Designing a minibinder for a pyridoxamine 5'-phosphate oxidase-like protein

The target, a pyridoxamine 5'-phosphate oxidase-like FMN-binding protein from Amycolatopsis methanolica: MNPEEVAEFLHAGHTALVASHRSDRTIHLVPMWYEIVDGNPSMWSFARSQKVLNLRRDPTVTVLVEAGSEYQELRGVQLTGKARIVDDPAEVLRIGAQIHRKYNAPAEAGPQELPEALRRQAAKRVVIVVTVDRTASWDHRKLGGGY

The starting binder, 86 residues long: MTKMEELKKKMRKLKKALKKEVKKSPALKMAYDMIDAIIKVEDEDVQVEMLGPAIDVAELNAGGNKEILKRVYEVEKVVFEIMAEQ

Modelled complex:
Amino acid sequence: MNPEEVAEFLHAGHTALVASHRSDRTIHLVPMWYEIVDGNPSMWSFARSQKVLNLRRDPTVTVLVEAGSEYQELRGVQLTGKARIVDDPAEVLRIGAQIHRKYNAPAEAGPQELPEALRRQAAKRVVIVVTVDRTASWDHRKLGGGY
Amino acid sequence: MTKMEELKKKMRKLKKALKKEVKKSPALKMAYDMIDAIIKVEDEDVQVEMLGPAIDVAELNAGGNKEILKRVYEVEKVVFEIMAEQ
């Protein structure tokens, strides 16, 4: 993929697979909702979750976003970099609101005071922000000759 | 009762409360489907790690439904107790 195609793929609403190191050197791998905020892959989580504990100890992170079930339709973006943990309440709320808009907005929301519930949630969360060092991508739908 | 057994009990209560709303709220149907999927996960550490989005969606879309909010807060409390034991 070229850079423009990578950006479009990352906004398409696929879930991210997030890999971090446990203290025993095994890999922790879980699906997460994410958004690209200020150019950075960003995810929110409970402050004491296993993934957050892992990334505070060792910020090495790999993020994979992929689609397709047939080999000729496989698409993916792998992002390798370092995580930083953001715990400033205003920033957690701002970023968390964007993540929820991406994944929760396709359904019509019921009448409610969204800022109050989201503020309560943000007070118990942190944001994982990834500074990307390397990007690898593939799009098997482009196979079929010298491209 | 272990904290994981308590968590599973609270997740089932939340699922039951959400089920009452699935026909009239697409957002609460989404929360129901997410909780139902998490209950079926065999690995307990993965269950705990996946709960955040599901209970967040339920809370954001509860629309003042006090039973749903109660069950969300009960699940969240047990999750925090489990994480504090780690």
């Amino acid at each position: 993929m070229n850079p423009e195609e990578v950006a479009e793929f990352l906004h398409a609403g696929h879930t991210a697979l997030v890999a971090s190191h446990r203290s025993d050197r095994t890999i922790h791998l879980v699906p997460m909702w994410y958004e690209i905020v200020d150019g950075n892959p960003s995810m929110w989580s409970f402050a004491r979750s296993q993934k957050v504990l892992n990334l505070r100890r060792d910020p090495t992170v790999t993020v994979l976003v992929e689609a397709g079930s047939e080999y000729q339709e496989l698409r993916g973006v792998q992002l390798t970099g370092k995580a930083r943990i953001v715990d400033d309440p205003a920033e957690v709320l701002r970023i968390g609101a964007q993540i929820h808009r991406k994944y929760n907005a396709p359904a019509e929301a019921g009448p409610q005071e969204l800022p109050e519930a989201l503020r309560r949630q943000a007070a118990k969360r942190v944001v994982i922000v990834v500074t990307v060092d390397r990007t690898a991508s593939w799009d098997h739908r482009k196979l079929g000759g010298g491209y | 009762m272990t904290k994981m057994e308590e968590l599973k009990k609270k997740m089932r209560k939340l699922k039951k409360a959400l089920k009452k709303e699935v026909k009239k709220s697409p957002a609460l149907k989404m929360a129901y489907d997410m909780i139902d999927a998490i209950i079926k996960v065999e690995d307990e550490d993965v269950q705990v790690e996946m709960l955040g989005p599901a209970i967040d969606v339920a809370e954001l879309n509860a629309g003042g439904n006090k039973e749903i909010l109660k069950r969300v807060y009960e699940v969240e409390k047990v999750v925090f107790e489990i994480m504090a034991e780690q």

The binder's third helix runs from the target's H28, Q50 and K51, across W33, to H100, L118, Q121 and R125. Its second helix also touches W33, and its fourth lies against F46, R48, R120 and K124. Residue names like these belong to the target, while binder residues go by position. Every structure and binding outcome here is computed, not measured. Each design is compared with the incumbent, the best so far.

What happens with L to M at position 60 and A to H at position 62? Predicted binding is about the same, so the starting design remains the incumbent. Methionine keeps the leucine's packing on H100, L114 and Q121 but lets go of A117 and L118. The histidine, in a loop, only grazes E113.

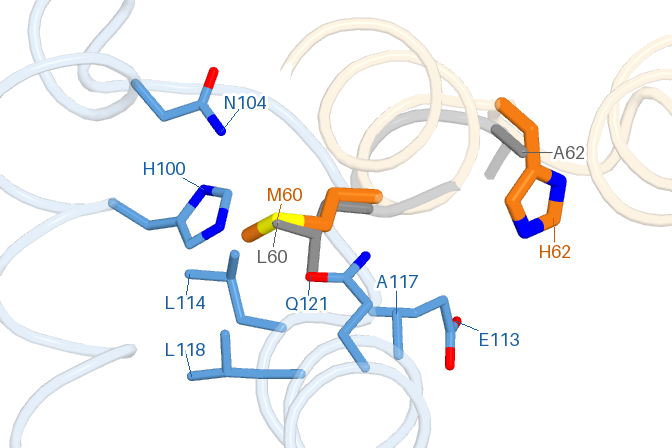
L to M at 60 and A to H at 62 near H100, E113 and L114, with old side chains gray, new ones orange and target residues blue. Dashes in these pictures mark polar contacts in a single prediction; the text counts only contacts that most of the models share.

What about E to D at position 49, P to N at position 53 and Q to K at position 86? Predicted affinity increases, and this becomes the incumbent. The shorter aspartate keeps the salt bridge to K51 and the hydrogen bonds to the backbone of Q50 and K51, and adds one to H28. Asparagine rests on W33 as proline did. Position 86, formerly almost detached, hydrogen-bonds to Q50 and, through its backbone, to R48. The aspartate at position 45 also gains a salt bridge to R22. No single mutation can claim the gain.

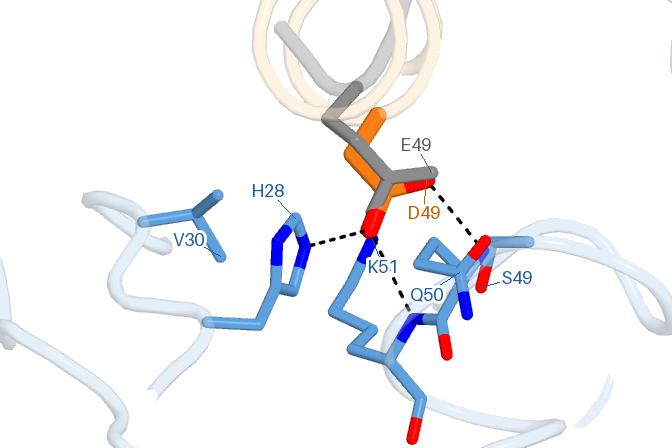
E to D at 49, beside H28, Q50 and K51.

Now take E to Y at position 59 and F to E at position 80: how do they fare? The design outperforms the incumbent in silico and replaces it. Tyrosine gives up a salt bridge to R120 and lies against R120 and Q121, while position 80 trades packing on F46 and K124 for a salt bridge to K124. The aspartate at position 56 gains a hydrogen bond to H100. Moving the acid may suit this basic surface, though the mutations are not separated.

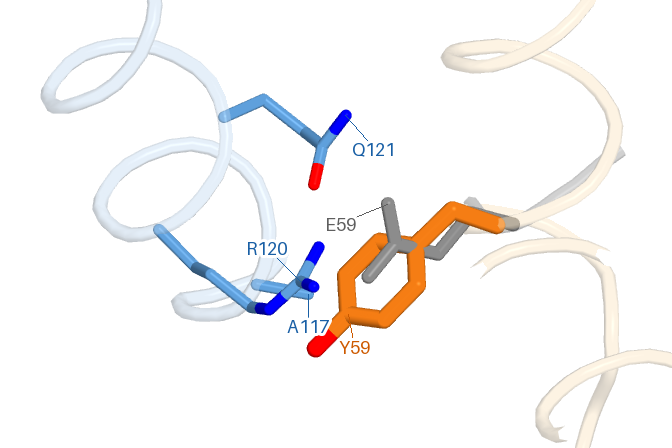
E to Y at 59, beside R120 and Q121.

Do A to V at position 27 and L to I at position 60 make a difference? Predicted affinity hardly moves, and the incumbent stays. Valine merely brushes N104. Isoleucine holds L118 but loses H100 and A117, so this spot seems to tolerate some variation in hydrophobic shape.

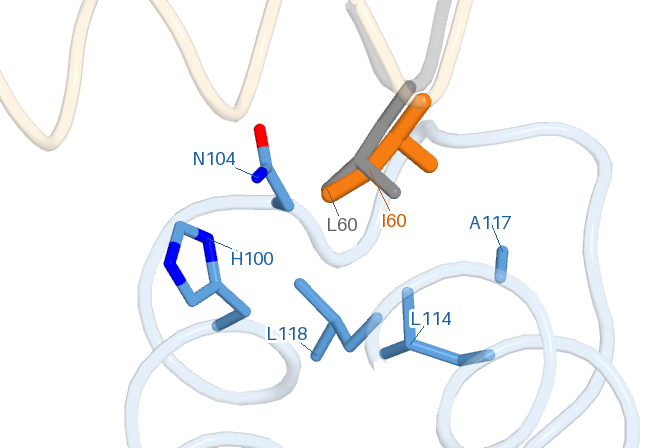
L to I at 60, near H100, A117 and L118.

What follows from D to N at position 43 and M to R at position 83? The predicted loss is large, and neither is kept. Neutralizing position 43 removes its salt bridge to R22. Arginine stays against R48 and S49 but no longer packs on F46 as methionine did. Both mutations make the binder more positive near target arginines, a plausible cost.

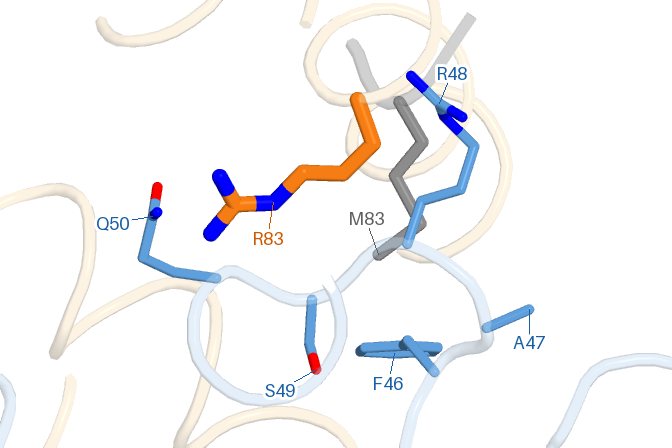
M to R at 83, near F46, R48 and S49.

Suppose we make D to E at position 49 and Y to E at position 59? Predicted binding is weaker, so the incumbent holds. Both restore starting residues. Position 59 recovers its salt bridge to R120, but the longer acid at position 49 loses hydrogen bonds to H28 and the K51 backbone, and position 45 parts from R22. Reach may matter as well as charge.

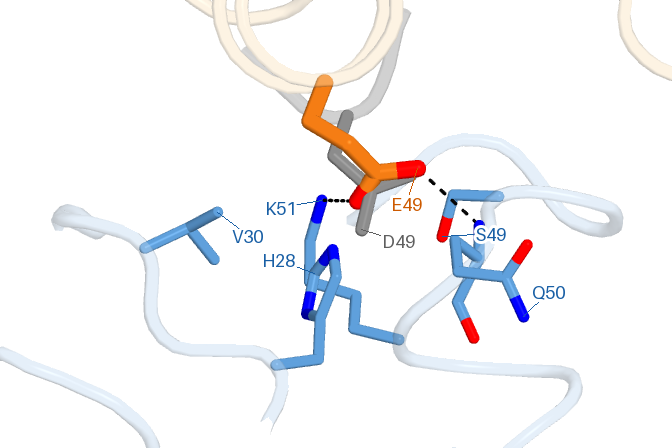
D to E at 49, beside H28, Q50 and K51.

How does the site respond to D to K at position 56 and L to F at position 60? Predicted affinity decreases sharply, and the design is dropped. The aspartate hydrogen-bonded to W44, H100 and Q121 and paired with R125; of these polar links, lysine keeps only H100. Phenylalanine retains the leucine's contacts and adds Q121. Charge reversal is the likelier culprit, although the bulkier ring may contribute.

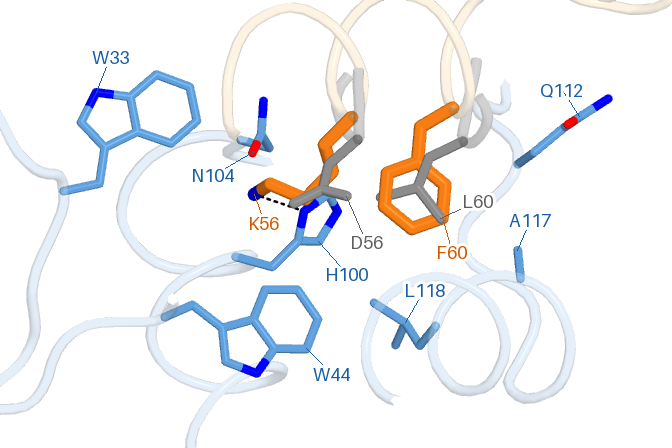
D to K at 56 and L to F at 60, among W33, W44, H100 and L118.

And I to R at position 55 with L to M at position 60? This underperforms badly in silico and is set aside. Isoleucine scarcely reached the target, whereas arginine presses on Q121 and brings its charge close to R125. Position 59 loses its packing, and position 56 its hydrogen bond to Q121. Methionine still packs on H100 and L118 and appeared in an earlier neutral design, so suspicion falls on repulsion from the arginine.

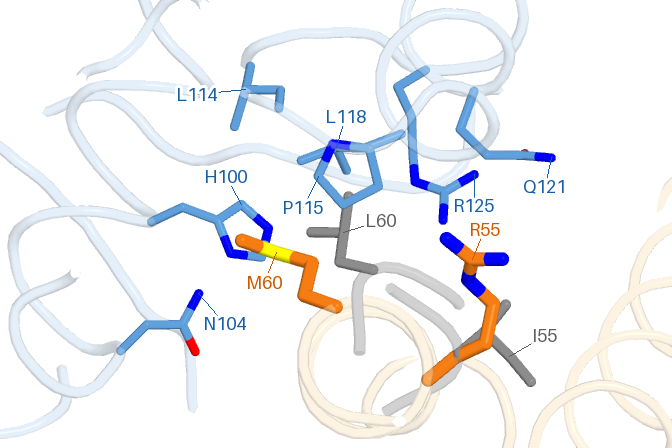
I to R at 55 and L to M at 60, near L118, Q121 and R125.

What comes of G to K at position 52, Y to H at position 59 and V to L at position 79? Predicted binding is far weaker, and the incumbent stands. The model cannot place this binder reliably, so there are no new contacts to read. The glycine sat near F46 and R125, where lysine might crowd or repel, but that is conjecture.

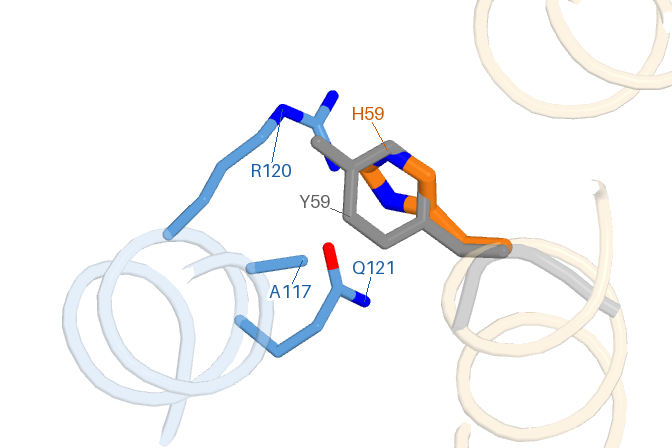
Y to H at 59, laid onto the incumbent's pose beside R120 and Q121.

Where do D to Q at position 49 and Y to Q at position 73 lead? They bring a large predicted loss and are discarded. Glutamine at position 49 still hydrogen-bonds to K51, but loses the salt bridge and the bonds to H28 and the target backbone. Position 73, whose ring lay on R120, loses steady contact. Either change could be costly.

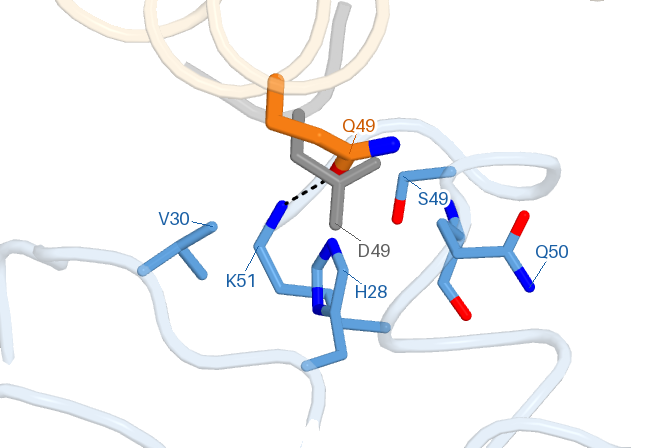
D to Q at 49, beside V30, Q50 and K51.

What if we try D to H at position 49 and V to Y at position 79? Predicted affinity decreases steeply, leaving the incumbent in place. Histidine hydrogen-bonds to K51 and the P31 backbone, but abandons H28, Q50 and the salt bridge. Tyrosine packs on F46, as valine did. Taken with the glutamate and glutamine designs, this suggests that position 49 prefers a short acid.

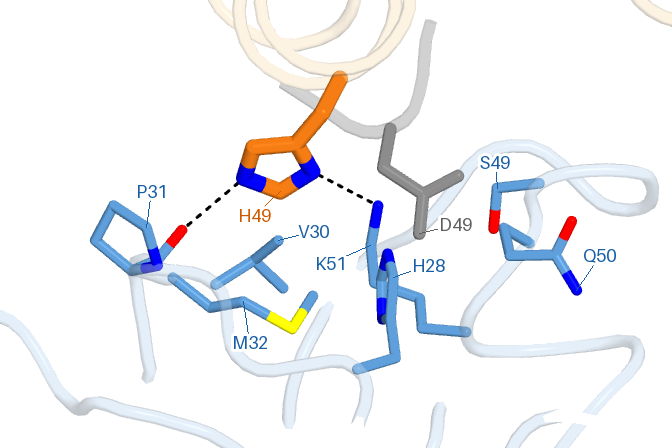
D to H at 49, near V30, P31 and K51.

How about M to D at position 34 and D to S at position 45? The design underperforms in silico and is not kept. Methionine lay on W33, and aspartate, a poor partner for an aromatic face, loses that contact. Serine still touches Q50 but offers R22 a hydrogen bond in place of a salt bridge.

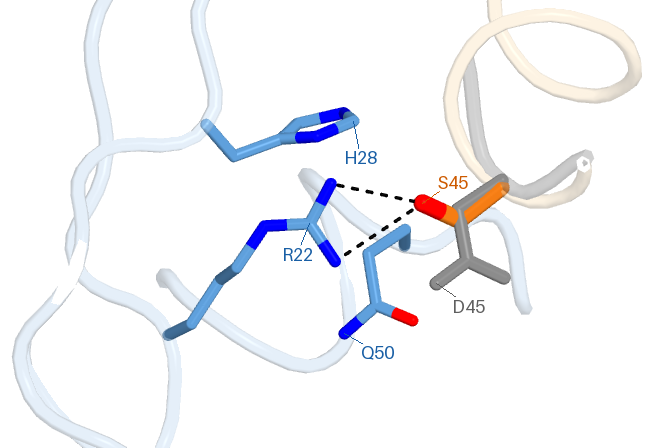
D to S at 45, beside R22 and Q50.

What do N to F at position 53, Y to W at position 59 and V to L at position 79 do? Predicted binding is weaker, and the incumbent remains. Phenylalanine spreads from W33 onto M32, W44, I99 and H100, while tryptophan and leucine keep their predecessors' partners. Position 56 stops packing on W44, perhaps displaced by the phenylalanine. Broader contact need not mean a better fit.

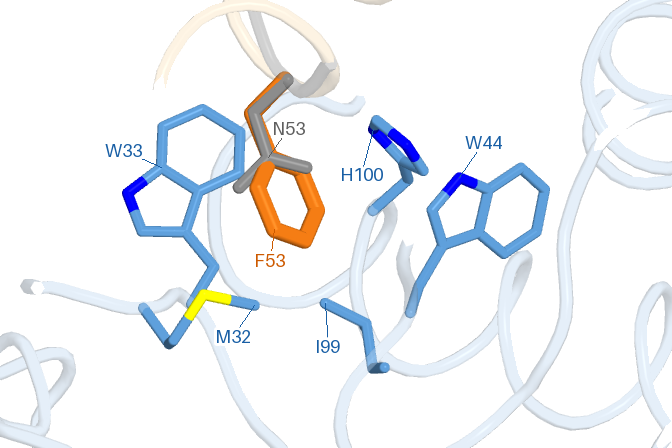
N to F at 53, among M32, W33, W44 and H100.

What is the effect of D to N at position 45 and Y to W at position 59? It is a predicted loss, so both are left behind. Asparagine hydrogen-bonds to Q50 but releases R22. Tryptophan covers R120 and Q121 as tyrosine did and adds a hydrogen bond to Q121. The missing salt bridge fits the serine result, though tryptophan also appears in two weaker designs.

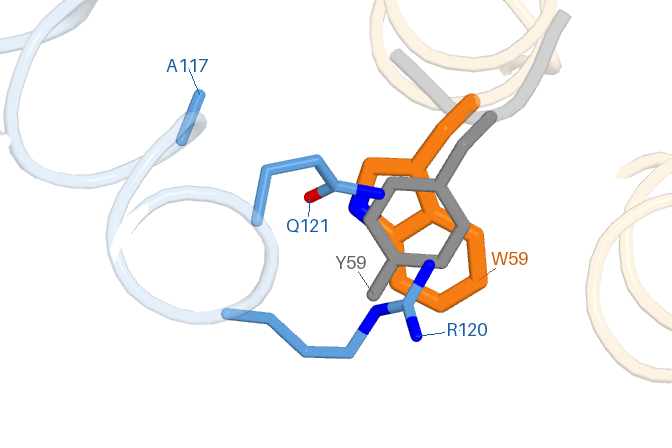
Y to W at 59, beside R120 and Q121.

What should we expect from L to S at position 60, Y to F at position 73 and E to L at position 76? Predicted affinity decreases, and the incumbent survives. Small, polar serine only skims the patch that leucine covered. Phenylalanine slips off R120, and position 76 exchanges its salt bridge to R120 for packing on F46 and Q121. Position 56 also loses hydrogen bonds to H100 and Q121, so the blame cannot be apportioned.

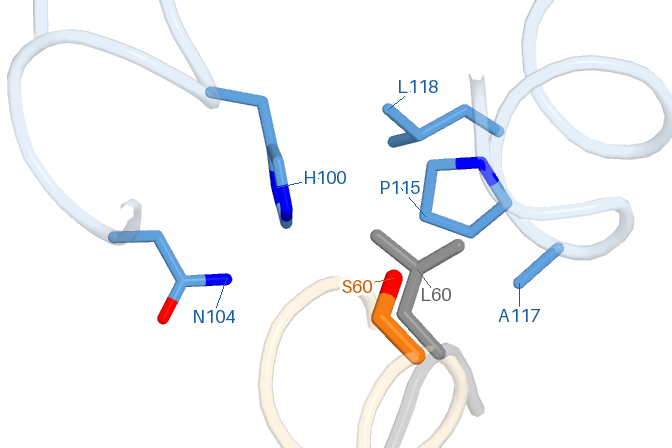
L to S at 60, near H100, A117 and L118.

How do M to Q at position 30 and M to L at position 83 compare? Predicted binding is stronger, and this design becomes the incumbent. Position 30 leaves W33, and its new amide hydrogen-bonds to the backbone of Y103 and A105. Leucine drops S49 but keeps F46, R48 and the backbone hydrogen bond to R48. The new hold on the loop is an appealing explanation, though neither mutation is tested alone.

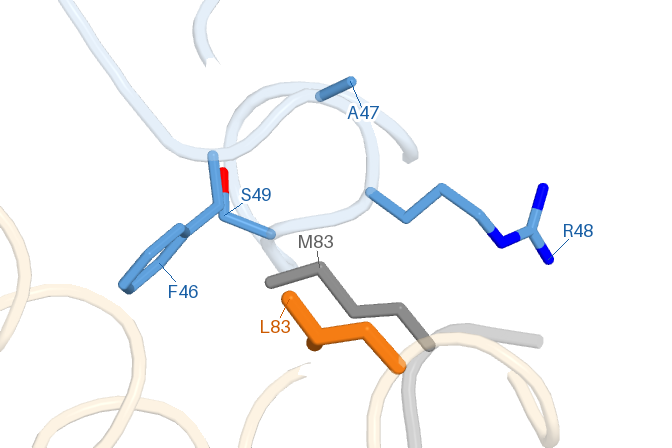
M to L at 83, against F46 and R48.

That design is the best overall, with a confidently modelled interface and far stronger predicted binding than the start. It carries glutamine 30, aspartate 49, asparagine 53, tyrosine 59, glutamate 80, leucine 83 and lysine 86.

Its sequence: MTKMEELKKKMRKLKKALKKEVKKSPALKQAYDMIDAIIKVEDEDVQVDMLGNAIDVAYLNAGGNKEILKRVYEVEKVVEEILAEK

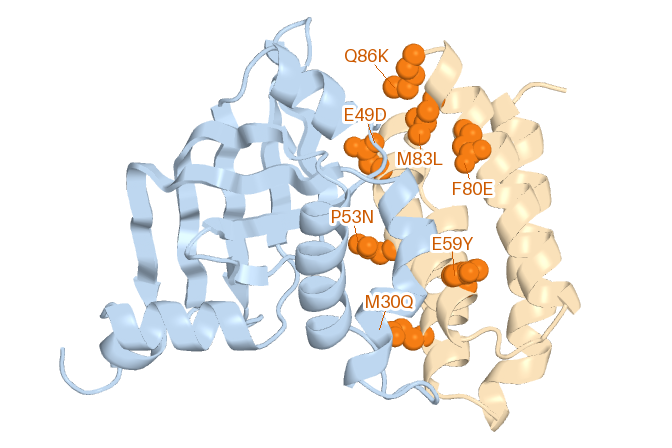
The final complex, target pale blue and binder pale orange, with side chains that differ from the start as orange spheres.

So what does this target want? With the caveat that mutations always come in groups, the predictions favor acids facing its basic residues: aspartate at position 45 for R22, at 49 for K51 and H28, and at 56 for R125 and the nearby hydrogen-bond donors, with glutamates at 76 and 80 for R120 and K124.

They favor hydrophobic side chains at positions 34 and 57 on W33, at 60 on L118, and at 79 and 83 on F46. Tyrosines at 59 and 73 lie against R120, while glutamine at 30, asparagine at 53 and lysine at 86 supply hydrogen bonds.

They disfavor new positive charge at positions 52, 55, 56 and 83, removing the acids at 43, 45, 49 or 76, and lengthening the one at 49. Larger rings at 53, 59 and 79 bring no predicted gain in the combinations tried.